Q: An exposed strand presents a tryptophan at the binding site of this target, a SPOR domain-containing protein. The target sequence is: MKAPVFLTMMLLATSCSLFQKPSMSQKEIDTLVAENQALRKQLEAANELEDQLALSRMQLDEAMLKLSACEEAGSTGIHIIVGAFKIPENANAFANEVKARGMDGRILSGPYQFKLVTAGSFESVQSAFSSLMEIRENSIDKAWIYIE

The starting minibinder is: SEFAEELFEYIAKRGREEAKTKFGGSIKEAIKAMKALQVWTYEAVMEAAEDEGVEDDEELKELMNEAQRTLTDVLVPATERLEKKLAKKAKRQ

Co-folded model of the target and the binder:
Amino acid sequence: MKAPVFLTMMLLATSCSLFQKPSMSQKEIDTLVAENQALRKQLEAANELEDQLALSRMQLDEAMLKLSACEEAGSTGIHIIVGAFKIPENANAFANEVKARGMDGRILSGPYQFKLVTAGSFESVQSAFSSLMEIRENSIDKAWIYIE
Amino acid sequence: SEFAEELFEYIAKRGREEAKTKFGGSIKEAIKAMKALQVWTYEAVMEAAEDEGVEDDEELKELMNEAQRTLTDVLVPATERLEKKLAKKAKRQ
């Protein structure tokens, strides 16, 4: 009577232990700790990137709203800019240098009250892109495209 | 300086991300995105200059010119690739 009941209880206990016995070696524990640390580091990097992207999107959305408000100003064009100045006298001096080199040398009003000195103005992005390379090679390598 | 290089890479990274999404369809959409990124770049430069205490107009000019050149160098090739793609599409009509 005891042996059959004991054997049955031992079989049930053994079956549960075989499927649910939580035994881990120190090597397995060390591996899991290292994997956990690596995953946490990846999660931190992903969260930082998401925060950067969200901030950039908010800043871009604000800039697009400002741009939409300016679209009705009536002045349009594509320009190659060779200098951006906060002080108008410095822009005027540089514009004279640009004119002396045989380029446009006009001054436009840009964002944040910058004065933008042009090397040329264009009706299309294609003509502006073609001229940009020539201007950089022959005159001013820091020239850039401004879309008014 | 190290802050300027970080700023330029930040601007370039933003330009590359926008090029993946807004420079795949129409030239009009690409030009609108380029225009918005230029305004955003002014804001990014002004914020960095304020944070780093850049007050000299010549230093600010160099920072702004390099930042806007950095953006242009990312966006012009993306626009040219889009134009090429659209030209191929037009020939297959």
């Amino acid at each position: 009577m005891k042996a059959p009941v004991f054997l049955t209880m031992m079989l049930l206990a053994t079956s549960c232990s075989l499927f649910q016995k939580p035994s881990m070696s120190q090597k397995e524990i060390d591996t899991l700790v290292a994997e956990n640390q690596a995953l946490r580091k990846q999660l931190e990097a992903a969260n930082e990137l998401e925060d950067q992207l969200a901030l950039s999107r908010m800043q871009l959305d604000e800039a697009m709203l400002k741009l939409s408000a300016c679209e009705e100003a009536g002045s349009t064009g594509i320009h190659i800019i060779v200098g951006a100045f906060k002080i108008p006298e410095n822009a005027n001096a540089f514009a004279n240098e640009v004119k002396a080199r045989g380029m446009d040398g006009r001054i436009l009003s840009g964002p944040y009250q910058f004065k933008l000195v042009t090397a040329g103005s264009f009706e299309s992005v294609q003509s502006a892109f073609s001229s940009l390379m020539e201007i950089r090679e022959n005159s001013i390598d820091k020239a850039w495209i401004y879309i008014e | 300086s190290e802050f300027a290089e970080e700023l330029f890479e930040y601007i370039a990274k933003r330009g590359r991300e926008e090029a993946k999404t807004k420079f795949g369809g129409s030239i009009k959409e690409a030009i609108k995105a380029m225009k918005a990124l230029q305004v955003w770049t002014y804001e990014a430069v002004m914020e960095a200059a304020e944070d780093e205490g850049v007050e000299d107009d010549e230093e600010l000019k160099e920072l702004m010119n390099e930042a806007q050149r950095t953006l242009t160098d990312v966006l012009v090739p993306a626009t040219e690739r889009l134009e090429k793609k659209l030209a191929k599409k037009a020939k297959r009509q």

How are edits to this binder judged?

A: Each variant is compared with the working design, the best so far. All structures and effects on binding are computed estimates, untested by experiment.

Q: What is the verdict on Trp40Ser/Asn65Tyr?

A: Strongly detrimental, by prediction, with no reliable binding pose. Binder Trp40 in helix 2 hydrogen-bonds to target Gln59, while Asn65 in helix 3 bonds to target Trp144 and the backbone of Val82 and Ala84. Serine may be too short and tyrosine too bulky, but their effects cannot be separated.

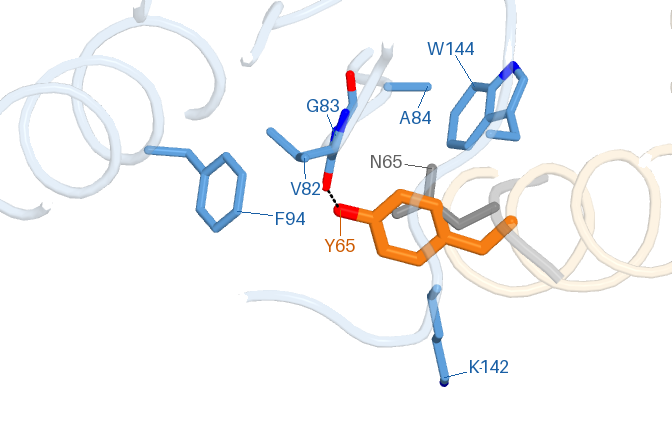
Asn65Tyr near target Val82, Ala84 and Trp144, with the old side chain gray, the new one orange and target residues blue. These views use one predicted model apiece and draw its polar contacts as dashes; the discussion ignores those that don't recur across predictions.

Q: Which way does Lys35Ile shift affinity?

A: Sharply downward, the prediction says, and the binder cannot be confidently placed. Lys35 in helix 2 lies against target Leu67, Ile147 and Glu148, hydrogen-bonding to the Glu148 backbone. Isoleucine lacks lysine's reach and amino group, which may explain the drop.

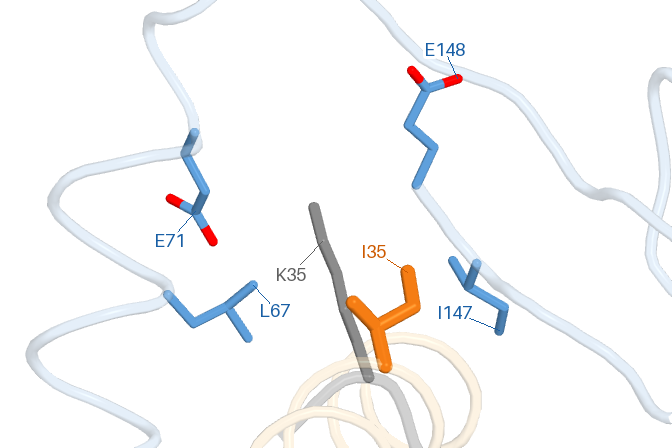
Lys35Ile, overlaid on the earlier pose, near target Leu67, Ile147 and Glu148.

Q: Does Gln38Ile make the binder less effective?

A: Yes, predicted binding is far poorer, and the pose is uncertain. Gln38 in helix 2 rests on target Tyr146 and hydrogen-bonds to the backbone of Ile145 and Ile147. An amide can both donate and accept such bonds, so it probably suits this strand as a hydrocarbon cannot.

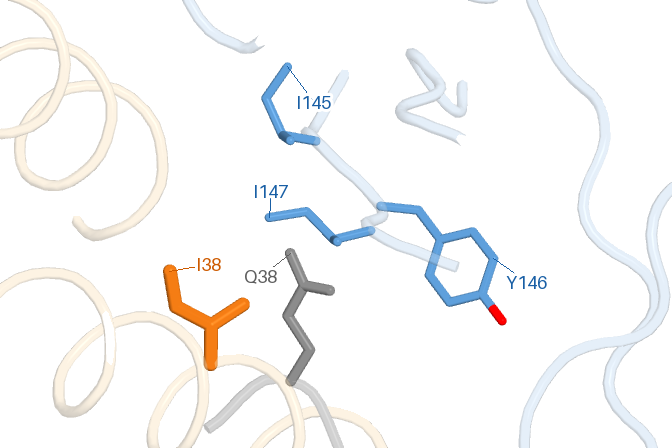
Gln38Ile, overlaid on the earlier pose, beside target Ile145, Tyr146 and Ile147.

Q: And the verdict on Glu17Ile/Asn65Val/Thr72Met?

A: It is predicted to be very harmful, leaving no dependable pose. Glu17 in helix 1 only grazes target Leu53, but Thr72 in helix 3 bonds to the backbone of target Ile145. Valine also lacks the Asn65 amide. Lost backbone bonding is a plausible cause, though no edit is isolated.

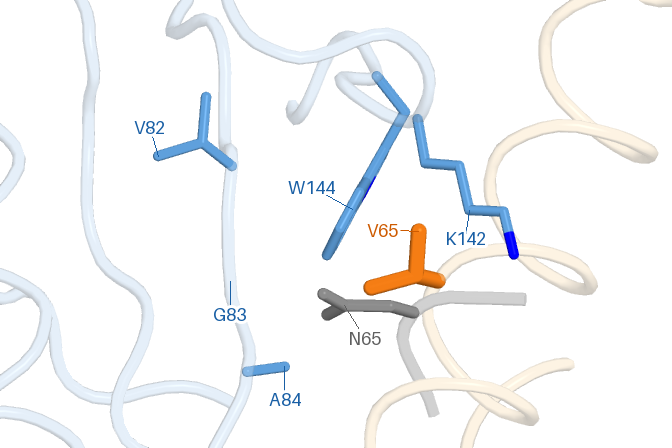
Asn65Val near target Val82, Ala84 and Trp144.

Q: Where does Ala36Tyr/Leu60Gln/Lys61Phe move affinity?

A: In neither direction; predicted affinity is about the same. Binder Phe61 adds target Gly83 to lysine's contacts with Ala84 and Phe85. Binder Gln60 gives up leucine's packing against target Lys86 and Phe114, and binder position 36 goes from glancing contacts to none that persist. Gains and losses may cancel, and the start remains the working design.

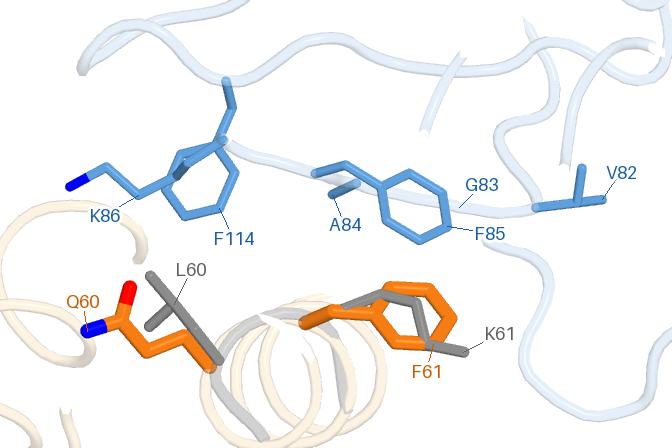
Lys61Phe and Leu60Gln near target Ala84, Phe85, Lys86 and Phe114.

Q: Is the binder less effective with Trp40Val/Asp73Tyr?

A: Yes, it is expected to bind less well. Binder Val40 loses tryptophan's hold on target Gln59. In helix 3, Tyr73 replaces a salt bridge to target Arg136 with a hydrogen bond and packing. Either change could be responsible.

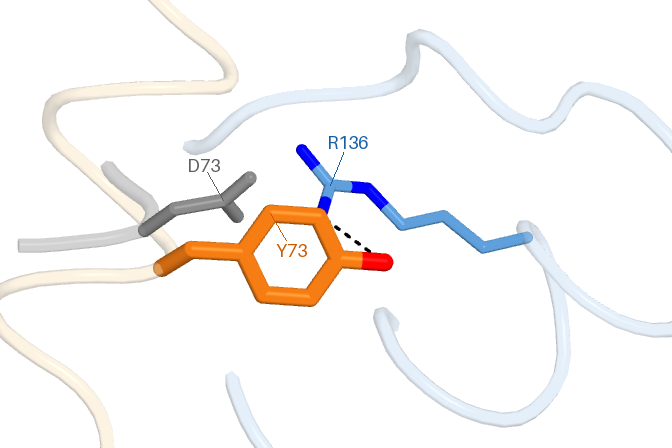
Asp73Tyr beside target Arg136.

Q: How is Lys35Leu/Glu62Lys judged?

A: As highly detrimental in the model, which finds no convincing pose. Leucine cannot make lysine's side-chain bond to target Glu148. Glu62 in helix 3 forms a salt bridge with target Lys142, so reversing its charge may add repulsion.

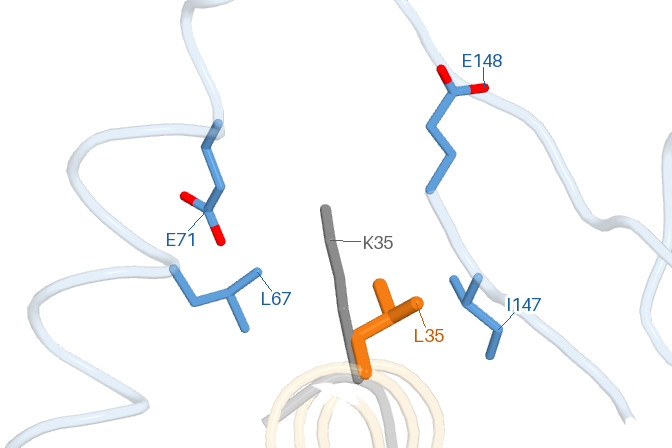
Lys35Leu, overlaid on the earlier pose, near target Leu67, Ile147 and Glu148.

Q: In which direction does Arg69Lys/Val76Gln shift affinity?

A: Upward; predicted affinity rises, and this becomes the working design. In helix 3, Lys69 still touches target Arg136 and Lys142, but loses a bond to the Asp141 backbone and sits near the like charge of Arg136. Binder Gln76 rests on target Phe129 as valine does, and binder Glu66 gains contact with target Lys142. These contacts do not clearly explain the gain.

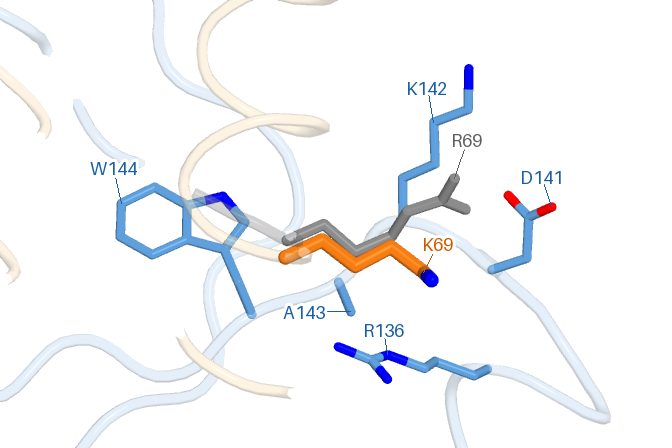
Arg69Lys near target Arg136, Asp141 and Lys142.

Q: Does Glu83Thr weaken binding?

A: No, modelled binding improves, and the edit is kept. Threonine, late in helix 3, touches target Gln126 as glutamate does. Elsewhere, binder Ile27, Asn65 and Thr72 gain packing against target Val125, Ala84 and Trp144 respectively, while binder Asp57 loses backbone bonds. The benefit may be indirect.

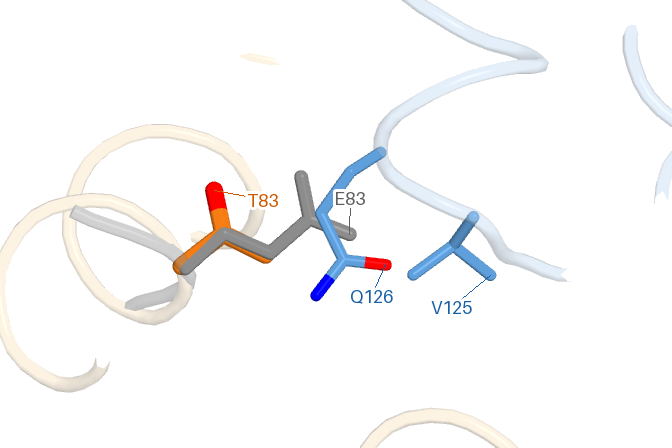
Glu83Thr near target Val125 and Gln126, with the old binder overlaid on the new pose.

Q: What is the verdict on Ile31Trp?

A: Severely detrimental, as computed. Ile31 in helix 2 nestles against target Val125 and Ile147, whereas tryptophan keeps only Val125. Binder Ile27 and Asn65 also lose packing, suggesting that the large ring fits this hydrophobic patch poorly.

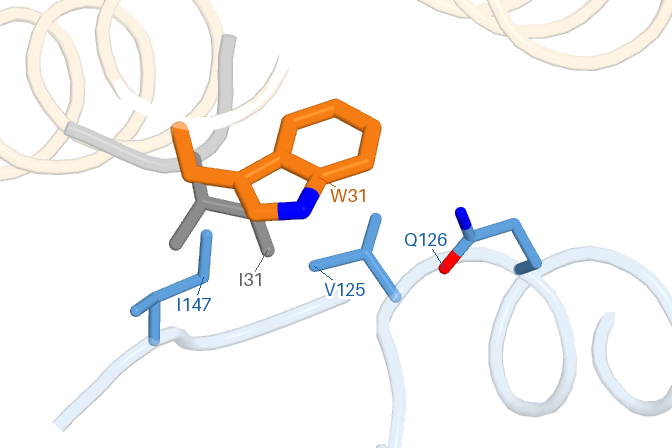
Ile31Trp near target Val125, Gln126 and Ile147.

Q: Which way does affinity go with Ile27Lys?

A: Downward, by prediction. Ile27 in helix 2 touches target Val125, but lysine finds no lasting partner and the binder shifts. A charged side chain probably suits that nonpolar surface less well.

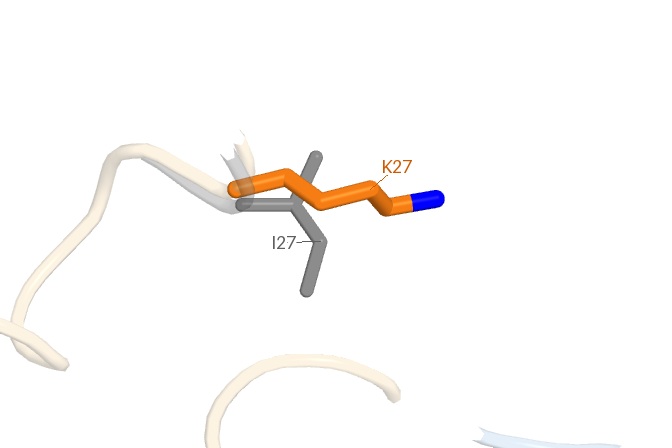
Ile27Lys, with the old binder overlaid on the new pose and no target residue close enough to draw.

Q: Does Gln38Ala/Gln76Leu leave the binder less effective?

A: Yes, far less in the prediction, with no trustworthy pose. Alanine removes the amide that bonds to target Ile145 and Ile147, while leucine alters a contact with target Phe129. The earlier Gln38Ile result points toward position 38, without clearing Leu76.

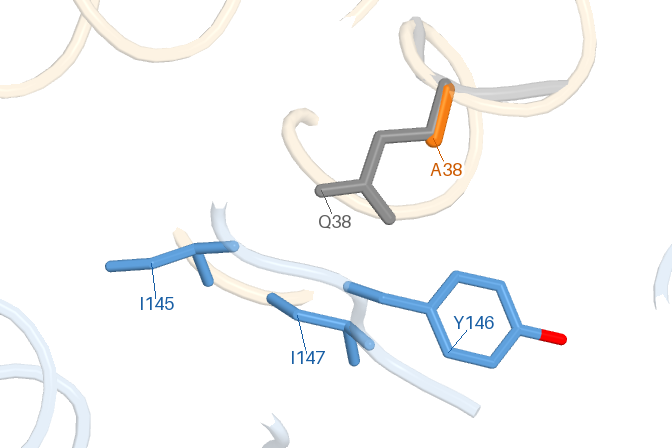
Gln38Ala, overlaid on the earlier pose, beside target Ile145, Tyr146 and Ile147.

Q: How does Lys35Leu/Tyr42Leu fare?

A: It is predicted to be much worse, and its placement is unresolved. Tyr42 in helix 2 lies against target Pro111, Tyr112 and Phe114, a cluster of rings that leucine may cover poorly. Losing binder Lys35 and its bond to target Glu148 could also account for the result.

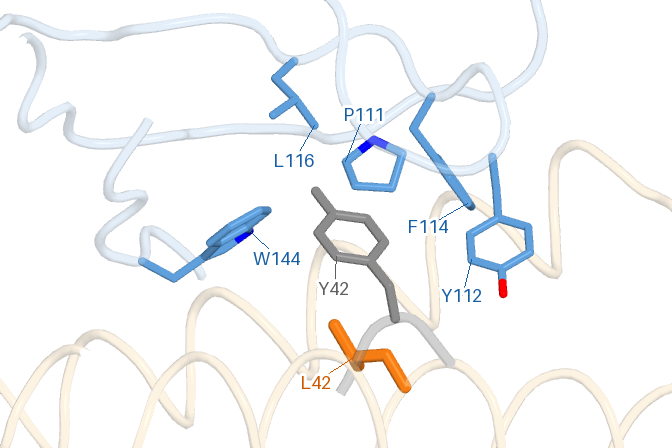
Tyr42Leu, overlaid on the earlier pose, near target Pro111, Tyr112 and Phe114.

Q: Where does Ile31Ala/Lys69Asp/Thr79Ile take affinity?

A: Steeply downward in the model, and the pose moves. Binder Asp69 gains a salt bridge to target Arg136, and binder Ile79 keeps threonine's contacts with target Val125 and Phe129. Binder Ala31, however, scarcely reaches target Val125 and Ile147. The lost packing may outweigh the new charge pair.

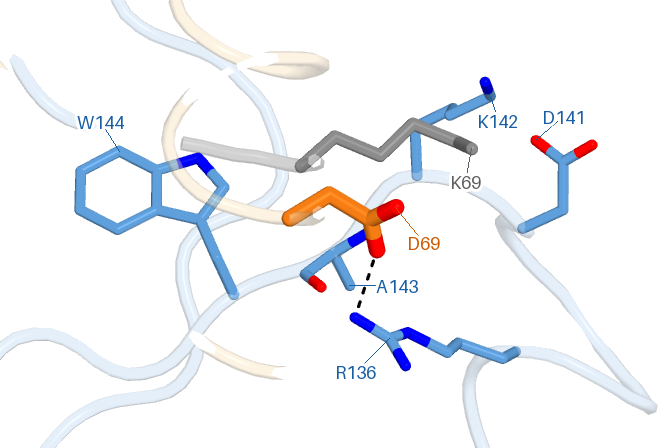
Lys69Asp near target Arg136, Asp141 and Lys142.

Q: Is binding poorer with Met46Lys/Asn65Leu/Lys69Glu?

A: Yes, it is expected to be far poorer. Lys46 in helix 2 retains methionine's contact with target Tyr112, and binder Glu69 forms a salt bridge with target Arg136. Binder Leu65 touches target Lys142 and Trp144 but loses the hydrogen bonds to Ala84 and Trp144, a likely though unproven cause.

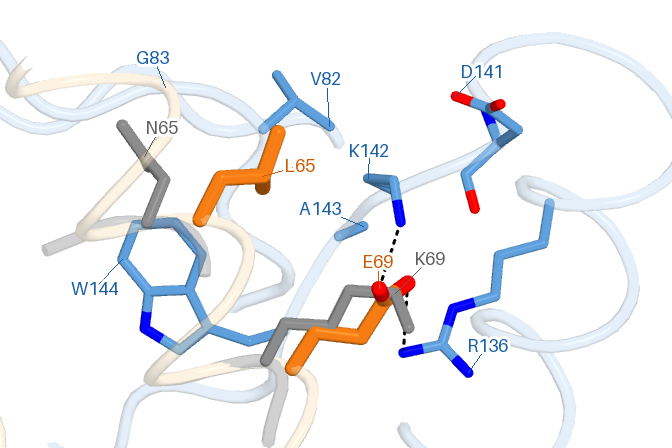
Lys69Glu and Asn65Leu near target Arg136, Lys142 and Trp144.

Q: What is the verdict on Lys69Tyr/Asp73Gln/Glu80Ile?

A: Detrimental, by prediction, with a shifted pose. Binder Tyr69 still lies against target Arg136 and Lys142, while binder Ile80 loses only a faint contact with target Met133. Binder Gln73 gives up the salt bridge to target Arg136, which may matter more.

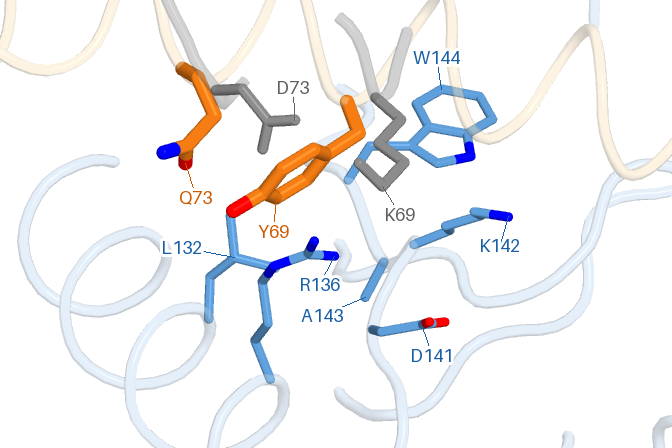
Lys69Tyr and Asp73Gln near target Leu132, Arg136 and Lys142.

Q: Which way does Lys61Asp/Glu66Ile/Thr79Trp shift affinity?

A: Upward, the model predicts, and all three helix 3 edits are kept. Trp79 retains threonine's packing against target Val125 and Phe129 and adds a hydrogen bond to Gln126. Binder Asp61 stays against target Phe85 and gains a bond to the Lys86 backbone. Binder Ile66 loses a marginal contact with target Lys142. Either new bond may contribute.

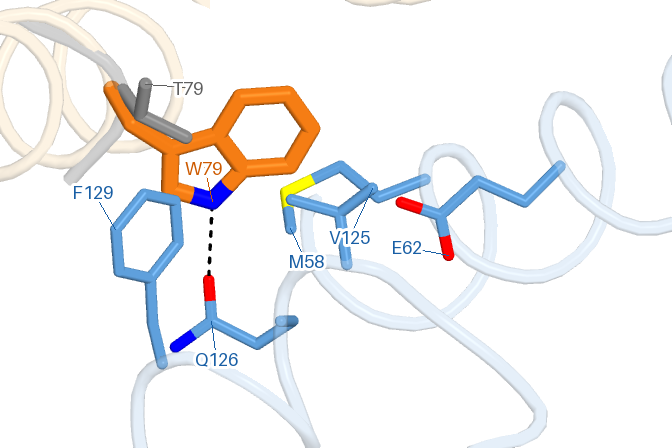
Thr79Trp near target Val125, Gln126 and Phe129, with the old binder overlaid on the new pose.

Q: Which design ranks best overall?

A: The one carrying Lys61Asp/Glu66Ile/Arg69Lys/Val76Gln/Thr79Trp/Glu83Thr. It is predicted to bind far better than the start, with a confidently modelled interface. Its sequence is: SEFAEELFEYIAKRGREEAKTKFGGSIKEAIKAMKALQVWTYEAVMEAAEDEGVEDDEELDELMNIAQKTLTDVLQPAWERLTKKLAKKAKRQ

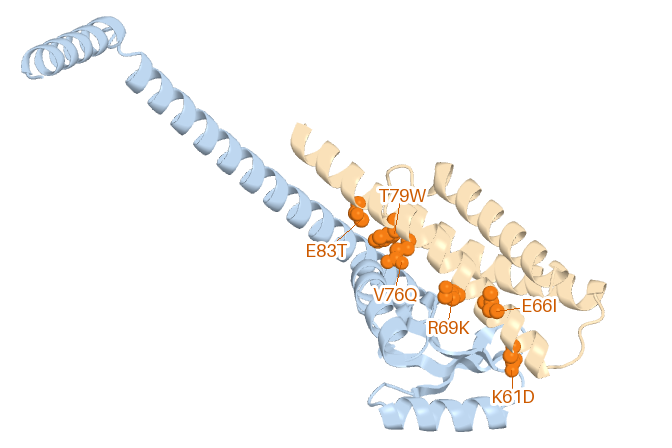
The final complex, with the target pale blue, the binder pale orange and side chains that differ from the start as orange spheres.

Q: What does this target want from a binder?

A: The predictions favor polar side chains that bond to its backbone: binder Lys35 and Gln38, each supported by a single edit, and probably Asn65 and Thr72. Near target Val125, they favor isoleucine over tryptophan at binder position 31 and over lysine at 27. Aromatic binder residues cover two nonpolar patches, Tyr42 by target Tyr112 and Trp79 by target Phe129, while binder Glu62 and Asp73 pair with target Lys142 and Arg136. The evidence for those four comes from combined edits.

The predictions argue against replacing the backbone-bonding side chains with hydrophobic ones, and against counting on a new salt bridge at binder position 69 to make up for lost packing or hydrogen bonds.